Student: The target is a DUF1450 domain-containing protein from Tepidibacillus, or possibly one domain of it: MEKKHSIEFCSANLLNGSKKVYDQLKEKENINLYEFGCLGHCRQCIRTLFAMVDDQYVSAESVEALYVEIMKRVEDR

The starting design is a 78-residue minibinder: SNLARQIRRLKRGDFVTLGRPVLNEALRLTRDPDKRMALISLYLMIMKAAAEGKKDSDWYKRAVKRFILIAEEVAAAQ

Backbone model:
């Protein structure tokens, strides 16, 4: 059974650097991507890269690290 | 709690009608600026999408779910 994951980014964090992760994830068929103006982590938006992955807060210090952490959670299982 | 009751009503009803009471009660209860900004931002964008006839869109449904989850966090912190 094919499973779709929901990943949410905030607009400010996309501008701060997470856009590269967003763009890499567009290529994944099992992922629904969303952008919202604010996700409730605004003070963290300027200091780290983050996303909500199936309603879990996931953050990392770099584009590559955030992508790896997200992929760990959305790999087929 | 009154917020918890209003959230239950929202889950079973229409955001256009029932979203504002939830917003108002959550803002009365929390001083967390991150949660306040998220609730206000989501409310406004959801209402805008509803006015544009987009209530059946995947984005709209996800945005309403996100609003509810944050409101539930406010209720749980009481």
């Amino acid at each position: 059974m094919e499973k779709k994951h929901s990943i949410e980014f905030c607009s400010a964090n996309l501008l701060n650097g997470s856009k590269k992760v967003y763009d890499q994830l567009k290529e994944k068929e099992n992922i629904n991507l969303y952008e919202f103006g604010c996700l409730g982590h605004c003070r963290q938006c300027i200091r780290t890269l983050f996303a909500m992955v199936d309603d879990q807060y996931v953050s990392a210090e770099s584009v590559e690290a955030l992508y790896v952490e997200i992929m760990k959670r959305v790999e087929d299982r | 709690s009154n917020l918890a009751r209003q959230i239950r009503r929202l889950k079973r009803g229409d955001f256009v009608t029932l979203g504002r009471p939830v917003l108002n009660e959550a803002l009365r209860l929390t001083r967390d600026p991150d949660k306040r900004m998220a609730l206000i931002s989501l409310y406004l964008m959801i209402m805008k999408a509803a006015a544009e006839g987009k209530k059946d869109s995947d984005w709209y449904k996800r945005a309403v779910k996100r609003f509810i989850l944050i409101a539930e966090e406010v209720a749980a912190a009481q």

Where do they meet?

Tutor: On the target's strands around E8, Y34 and F36, at its nearby D55, and along the loop leading to its C42 and R43. Binder helix 3 follows that loop with D34, M37 and A38, and sets L42 against target F36. Helix 4 adds W59, R62 and A63 around the same ring, while its R62, K65 and R66 form salt bridges with the acidic patch of target E8 and D55. All structures and outcomes here are model predictions, so experiments might show something different.

Student: What happens with the binder replacements M37N, D58S and A63F?

Tutor: Predicted affinity decreases sharply, and the mutant has no reliable placement. M37 originally lies against target C38 and C42, D58 hydrogen-bonds to target Y34, and A63 touches target F36. Asparagine may give up hydrophobic packing and phenylalanine may crowd the ring, but their effects can't be separated.

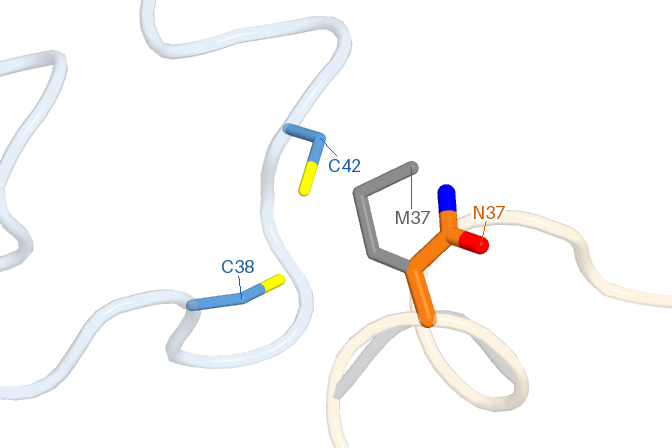
M37N overlaid on the starting pose, with the old side chain gray, the new one orange and target C38 and C42 blue. In every panel, a dashed line is a polar contact in that particular model; only those that persist from model to model count as bonds in the text.

Student: Back on the starting design, what about D32E, R62W and R66I?

Tutor: That is a large predicted loss. Binder D32 pairs with target R43, and both arginines with target E8 and D55. The new contacts are uncertain, but tryptophan and isoleucine cannot supply the positive charge that suits those acids.

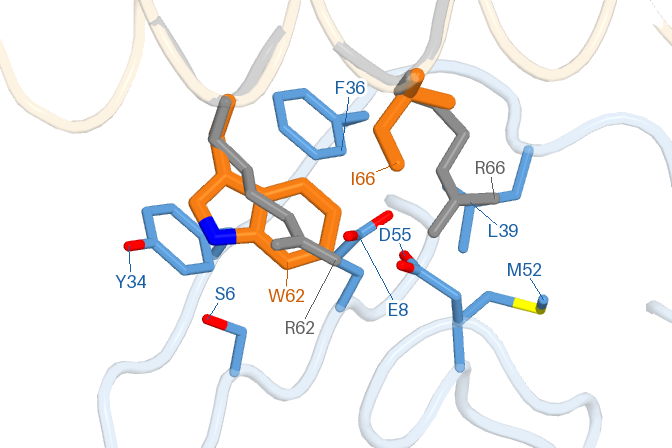
R62W and R66I overlaid on the starting pose near target E8, F36 and D55.

Student: And D34N, D58W and R62Y?

Tutor: The mutant underperforms badly in silico, with no dependable pose. Asparagine removes the charge that pairs binder D34 with target R43, tyrosine forfeits the salt bridges of R62, and tryptophan adds bulk beside target Y34. Any of these could contribute.

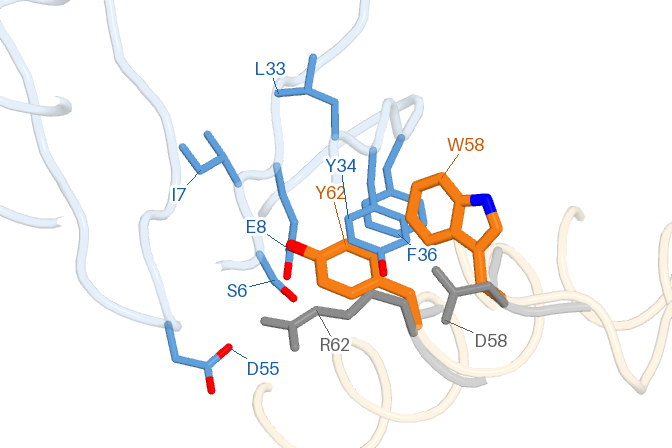
R62Y and D58W overlaid on the starting pose near target E8, Y34 and F36.

Student: How do D34E, R62F and K65R fare?

Tutor: Predicted binding is greatly reduced. D34E and K65R preserve the charges that face target R43 and D55, so I suspect the nonpolar phenylalanine beside target E8, although the complex is too uncertain to confirm it.

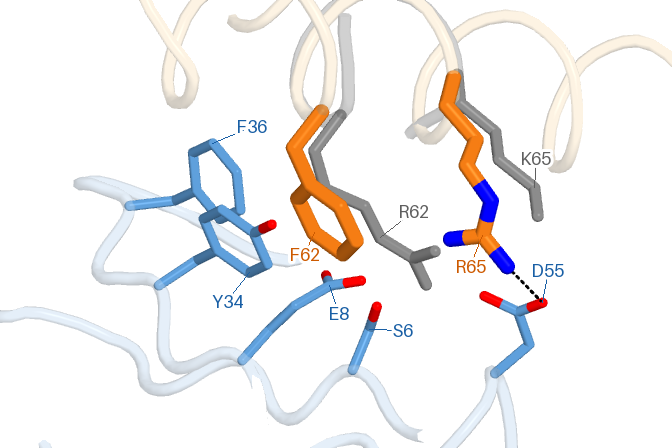
R62F and K65R with target E8, F36 and D55.

Student: What about L42F, D58N and R62L?

Tutor: They bring a large predicted loss and leave the binding mode unresolved. The original residues all touch target Y34 or F36. A bigger side chain at binder position 42 may not fit there, and leucine at 62 offers the neighbouring acids no polar partner.

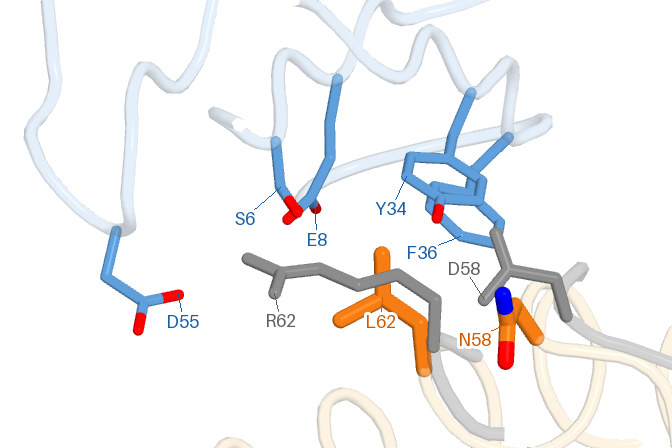
R62L and D58N with target E8, Y34 and F36.

Student: Suppose the replacements are D32E, K65D and R66L.

Tutor: Predicted affinity decreases steeply. Binder K65 and R66 both pair with target D55, and now one is negative and the other neutral. Repulsion is plausible, though no trustworthy pose emerges.

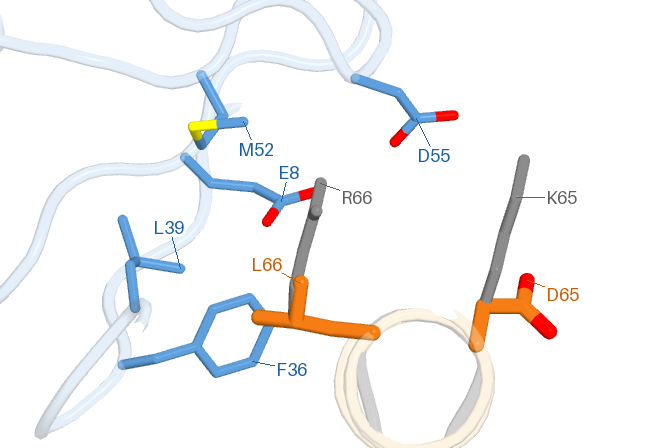
R66L and K65D overlaid on the starting pose near target E8, L39 and D55.

Student: What do M37F, S41M and R62L do?

Tutor: This mutant also falls far short in silico and can't be placed reliably. Binder M37 rests on the target's cysteines and S41 only grazes target G37 and C38, so larger residues might crowd that loop. The salt bridges of R62 go too.

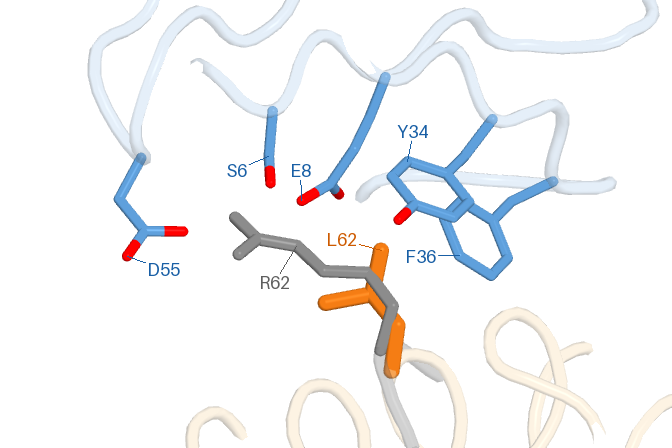
R62L with target E8, Y34, F36 and D55.

Student: And L42M, D58E and R66Y?

Tutor: Predicted binding is much reduced, with the new contacts unclear. L42M and D58E keep similar chemistry beside target F36 and Y34. R66Y removes the charge bridging target E8 and D55, making it the likelier cause.

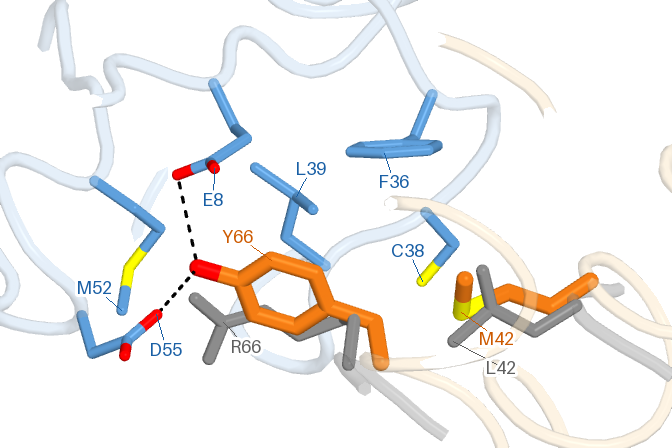
R66Y and L42M with target E8, F36, L39 and D55.

Student: How about N24D, W59Y and R62H?

Tutor: Predicted affinity decreases. Binder position 24 has no lasting contact either way, and Y59 keeps tryptophan's hydrogen bond to the backbone of target E35. H62 stays on the aromatic rings but trades its salt bridges for a hydrogen bond to target E8. Binder M45 now reaches target F36 and K65 pairs with target E8, so the contacts don't clearly explain the loss.

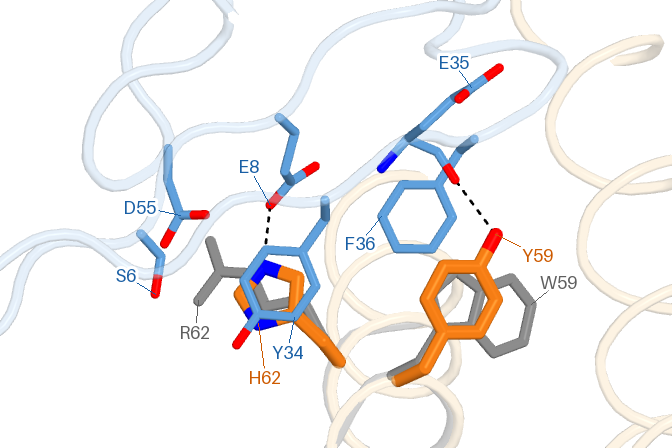
R62H and W59Y with target E8, Y34, E35 and F36.

Student: What comes of S41F, R62W and A63K?

Tutor: A large predicted loss, without a credible bound arrangement. Small residues near target G37 and F36 become bulky, and the arginine facing target E8 becomes a broad ring. Crowding seems likely, and lysine's charge may sit poorly against the target's phenylalanine.

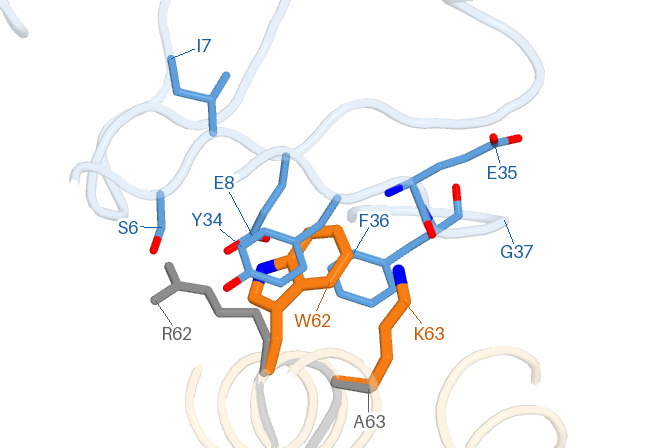
R62W and A63K overlaid on the starting pose near target E8, Y34 and F36.

Student: And D34E, R62K and K65L?

Tutor: The mutant underperforms the starting design in silico, and its pose is uncertain. Leucine cannot keep the salt bridge from binder K65 to target D55. Lysine at 62 retains the charge, but may not reproduce arginine's packing against the target's rings.

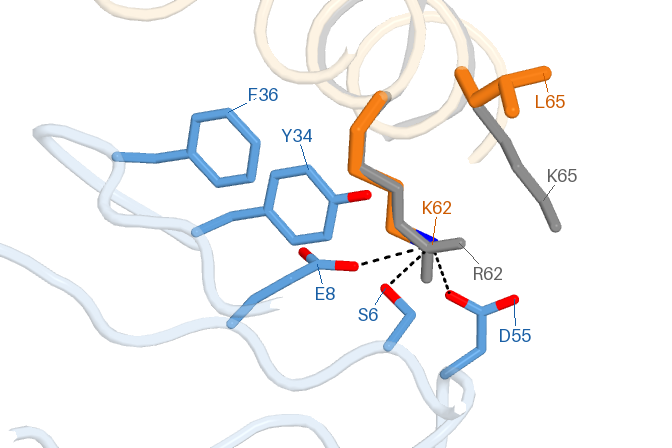
R62K and K65L with target E8, Y34, F36 and D55.

Student: What about M45E, W59F and R62Q?

Tutor: Predicted affinity increases greatly, and this becomes the best design so far. Binder M45 has no consistent contact, whereas E45 hydrogen-bonds to the backbone of target G37. F59 stays against target F36 but loses the hydrogen bond to the target's E35 backbone. Q62 gives up the salt bridges, yet hydrogen-bonds to target E8 and still covers target Y34 and F36.

So binder position 62 needn't be charged in this setting. Histidine makes similar contacts there in a mutant that underperforms, which hints that E45 or F59 matters, but no replacement is isolated. All three carry forward.

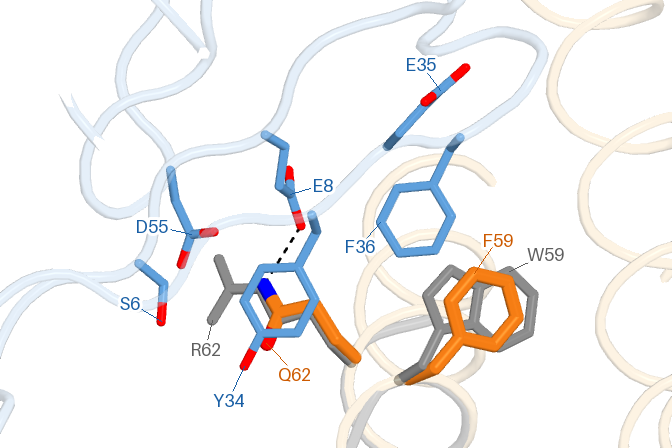
R62Q and W59F with target E8, Y34, E35 and F36.

Student: On that design, what do D34R, D58T and L69Q do?

Tutor: Predicted binding is reduced. Binder D34 lies along target G40 to R43 and pairs with that arginine; R34 touches only target G40 and Q44, perhaps repelled by the like charge. Binder M37 also leaves target C42. T58 merely brushes target Y34, as D58 does. Q69 turns packing on target D55 into a hydrogen bond and E45 gains contact with target F36, apparently without compensating.

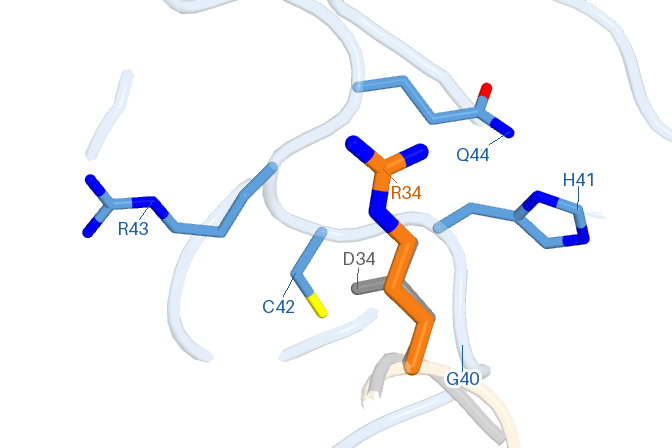
D34R with target G40, R43 and Q44.

Student: How do D32G, D34H and R66Y compare?

Tutor: They underperform the best design so far by a wide margin in silico, with no settled pose. Binder D32 hardly reaches target R43 by now, so the likelier costs are the salt bridges from D34 to that arginine and from R66 to the acidic patch.

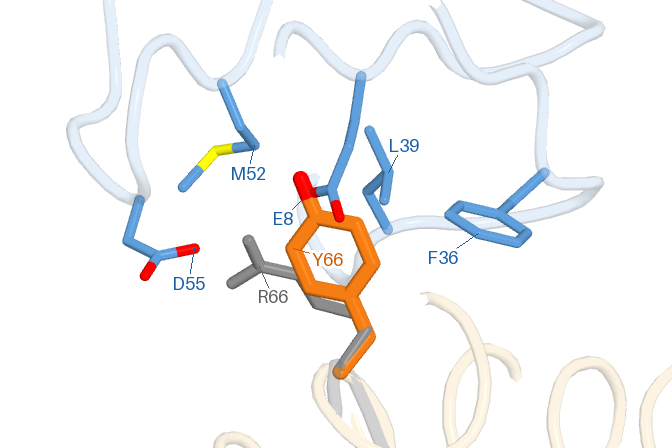
R66Y overlaid on the earlier design's pose near target E8, L39 and D55.

Student: And D34N, Q62T and R66K?

Tutor: The predicted loss is large, and the new geometry is unclear. Asparagine drops the charge facing target R43, threonine may be too short to reach target E8, and lysine may not span target E8 and D55 as arginine does.

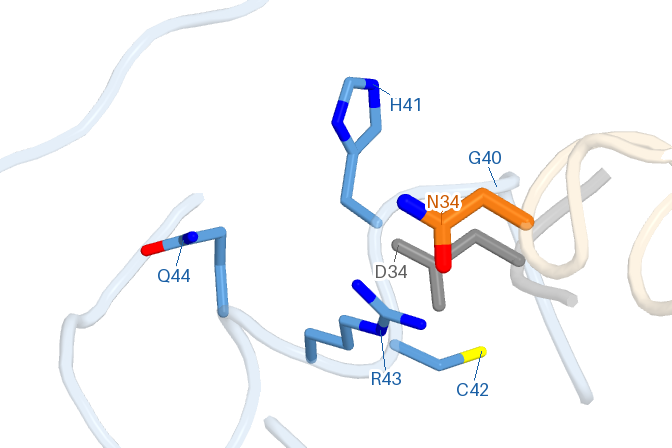
D34N with target G40, H41 and R43.

Student: What happens with T17E, L44E and K65R?

Tutor: Predicted binding is improved, and all three join the best design so far. Binder positions 17 and 44 make no persistent target contact before or after, and R65 keeps lysine's salt bridge to target D55. Binder E45 gains packing on target F36, while M37 loses target C42. Arginine's geometry or the added negative charge might help, but the contacts don't settle it.

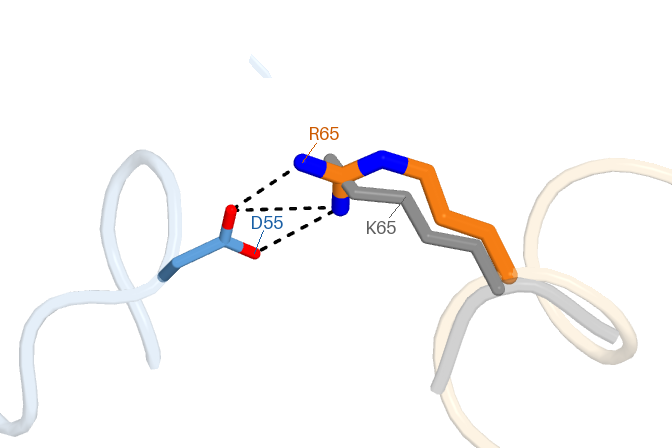
K65R with target D55.

Student: From there, what about M37R, L42K and F59M?

Tutor: Predicted affinity decreases drastically, with no convincing placement. Binder M37 touches target C38, while L42 and F59 flank target F36. Putting charges into these nonpolar contacts probably hurts, and methionine also removes an aromatic partner.

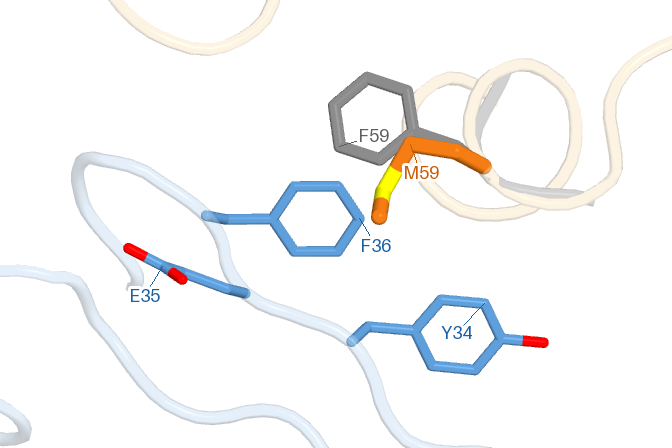
F59M with target Y34, E35 and F36.

Student: And E45Y, F59W and L69A?

Tutor: That gives a large predicted loss. W59 keeps target F36 and restores the backbone hydrogen bond to target E35, but Y45 loses glutamate's hold on target F36 and G37. A69 gives up only a faint touch on target D55. This suggests E45 matters more than tryptophan's hydrogen bond, without proving it.

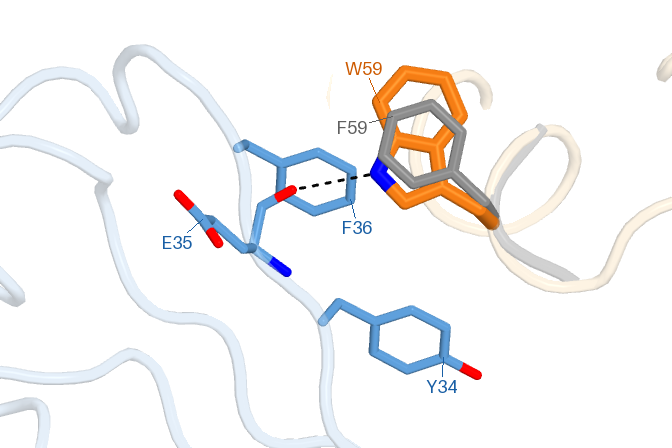
F59W with target Y34, E35 and F36.

Student: What do L42V, F59Y and R65I do?

Tutor: Predicted binding is strongly reduced, and the interface is ill defined. Isoleucine cannot form arginine's salt bridge with target D55. Beside target F36, valine shortens one partner and tyrosine adds a hydroxyl to another, possibly disturbing the fit.

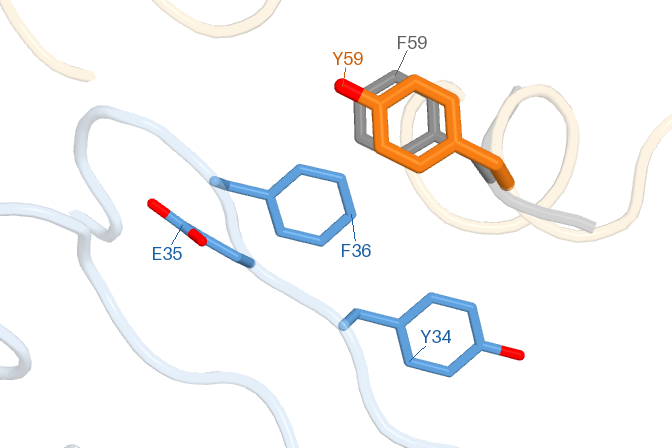
F59Y overlaid on the earlier design's pose near target Y34, E35 and F36.

Student: Which design comes out best overall?

Tutor: The one carrying T17E, L44E, M45E, W59F, R62Q and K65R. It far outperforms the start in silico, with a confidently predicted interface.

Its sequence is: SNLARQIRRLKRGDFVELGRPVLNEALRLTRDPDKRMALISLYEEIMKAAAEGKKDSDFYKQAVRRFILIAEEVAAAQ

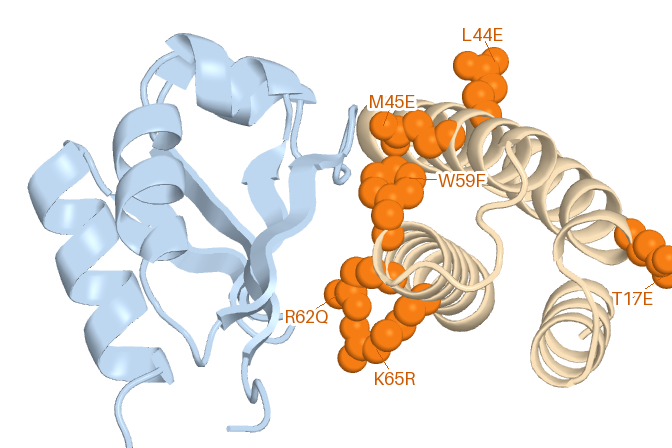
The final complex, with the target pale blue, the binder pale orange and side chains that differ from the start as orange spheres.

Student: So what does this target want from a binder?

Tutor: Replacements come in groups, so each preference is an inference. The predictions favor nonpolar packing around target F36, from leucine at binder position 42, phenylalanine at 59 and a small alanine at 63. Beside these, they favor glutamate at 45, reaching the backbone of target G37, and glutamine at 62, covering the target's rings while hydrogen-bonding to its E8.

The acidic patch suits arginines at binder positions 65 and 66, both pairing with target D55 and the latter also with target E8. Along the target's loop, the predictions favor nonpolar M37 and A38 against its C38, and aspartate at 34 near its R43, although that contact is packing rather than a salt bridge in the final design.

They disfavor mutants that replace binder D34 or R66, remove the positive charge at 65, put aromatic residues or leucine at 62, add bulk at 41 or 63, or bring positive charges to 37 and 42.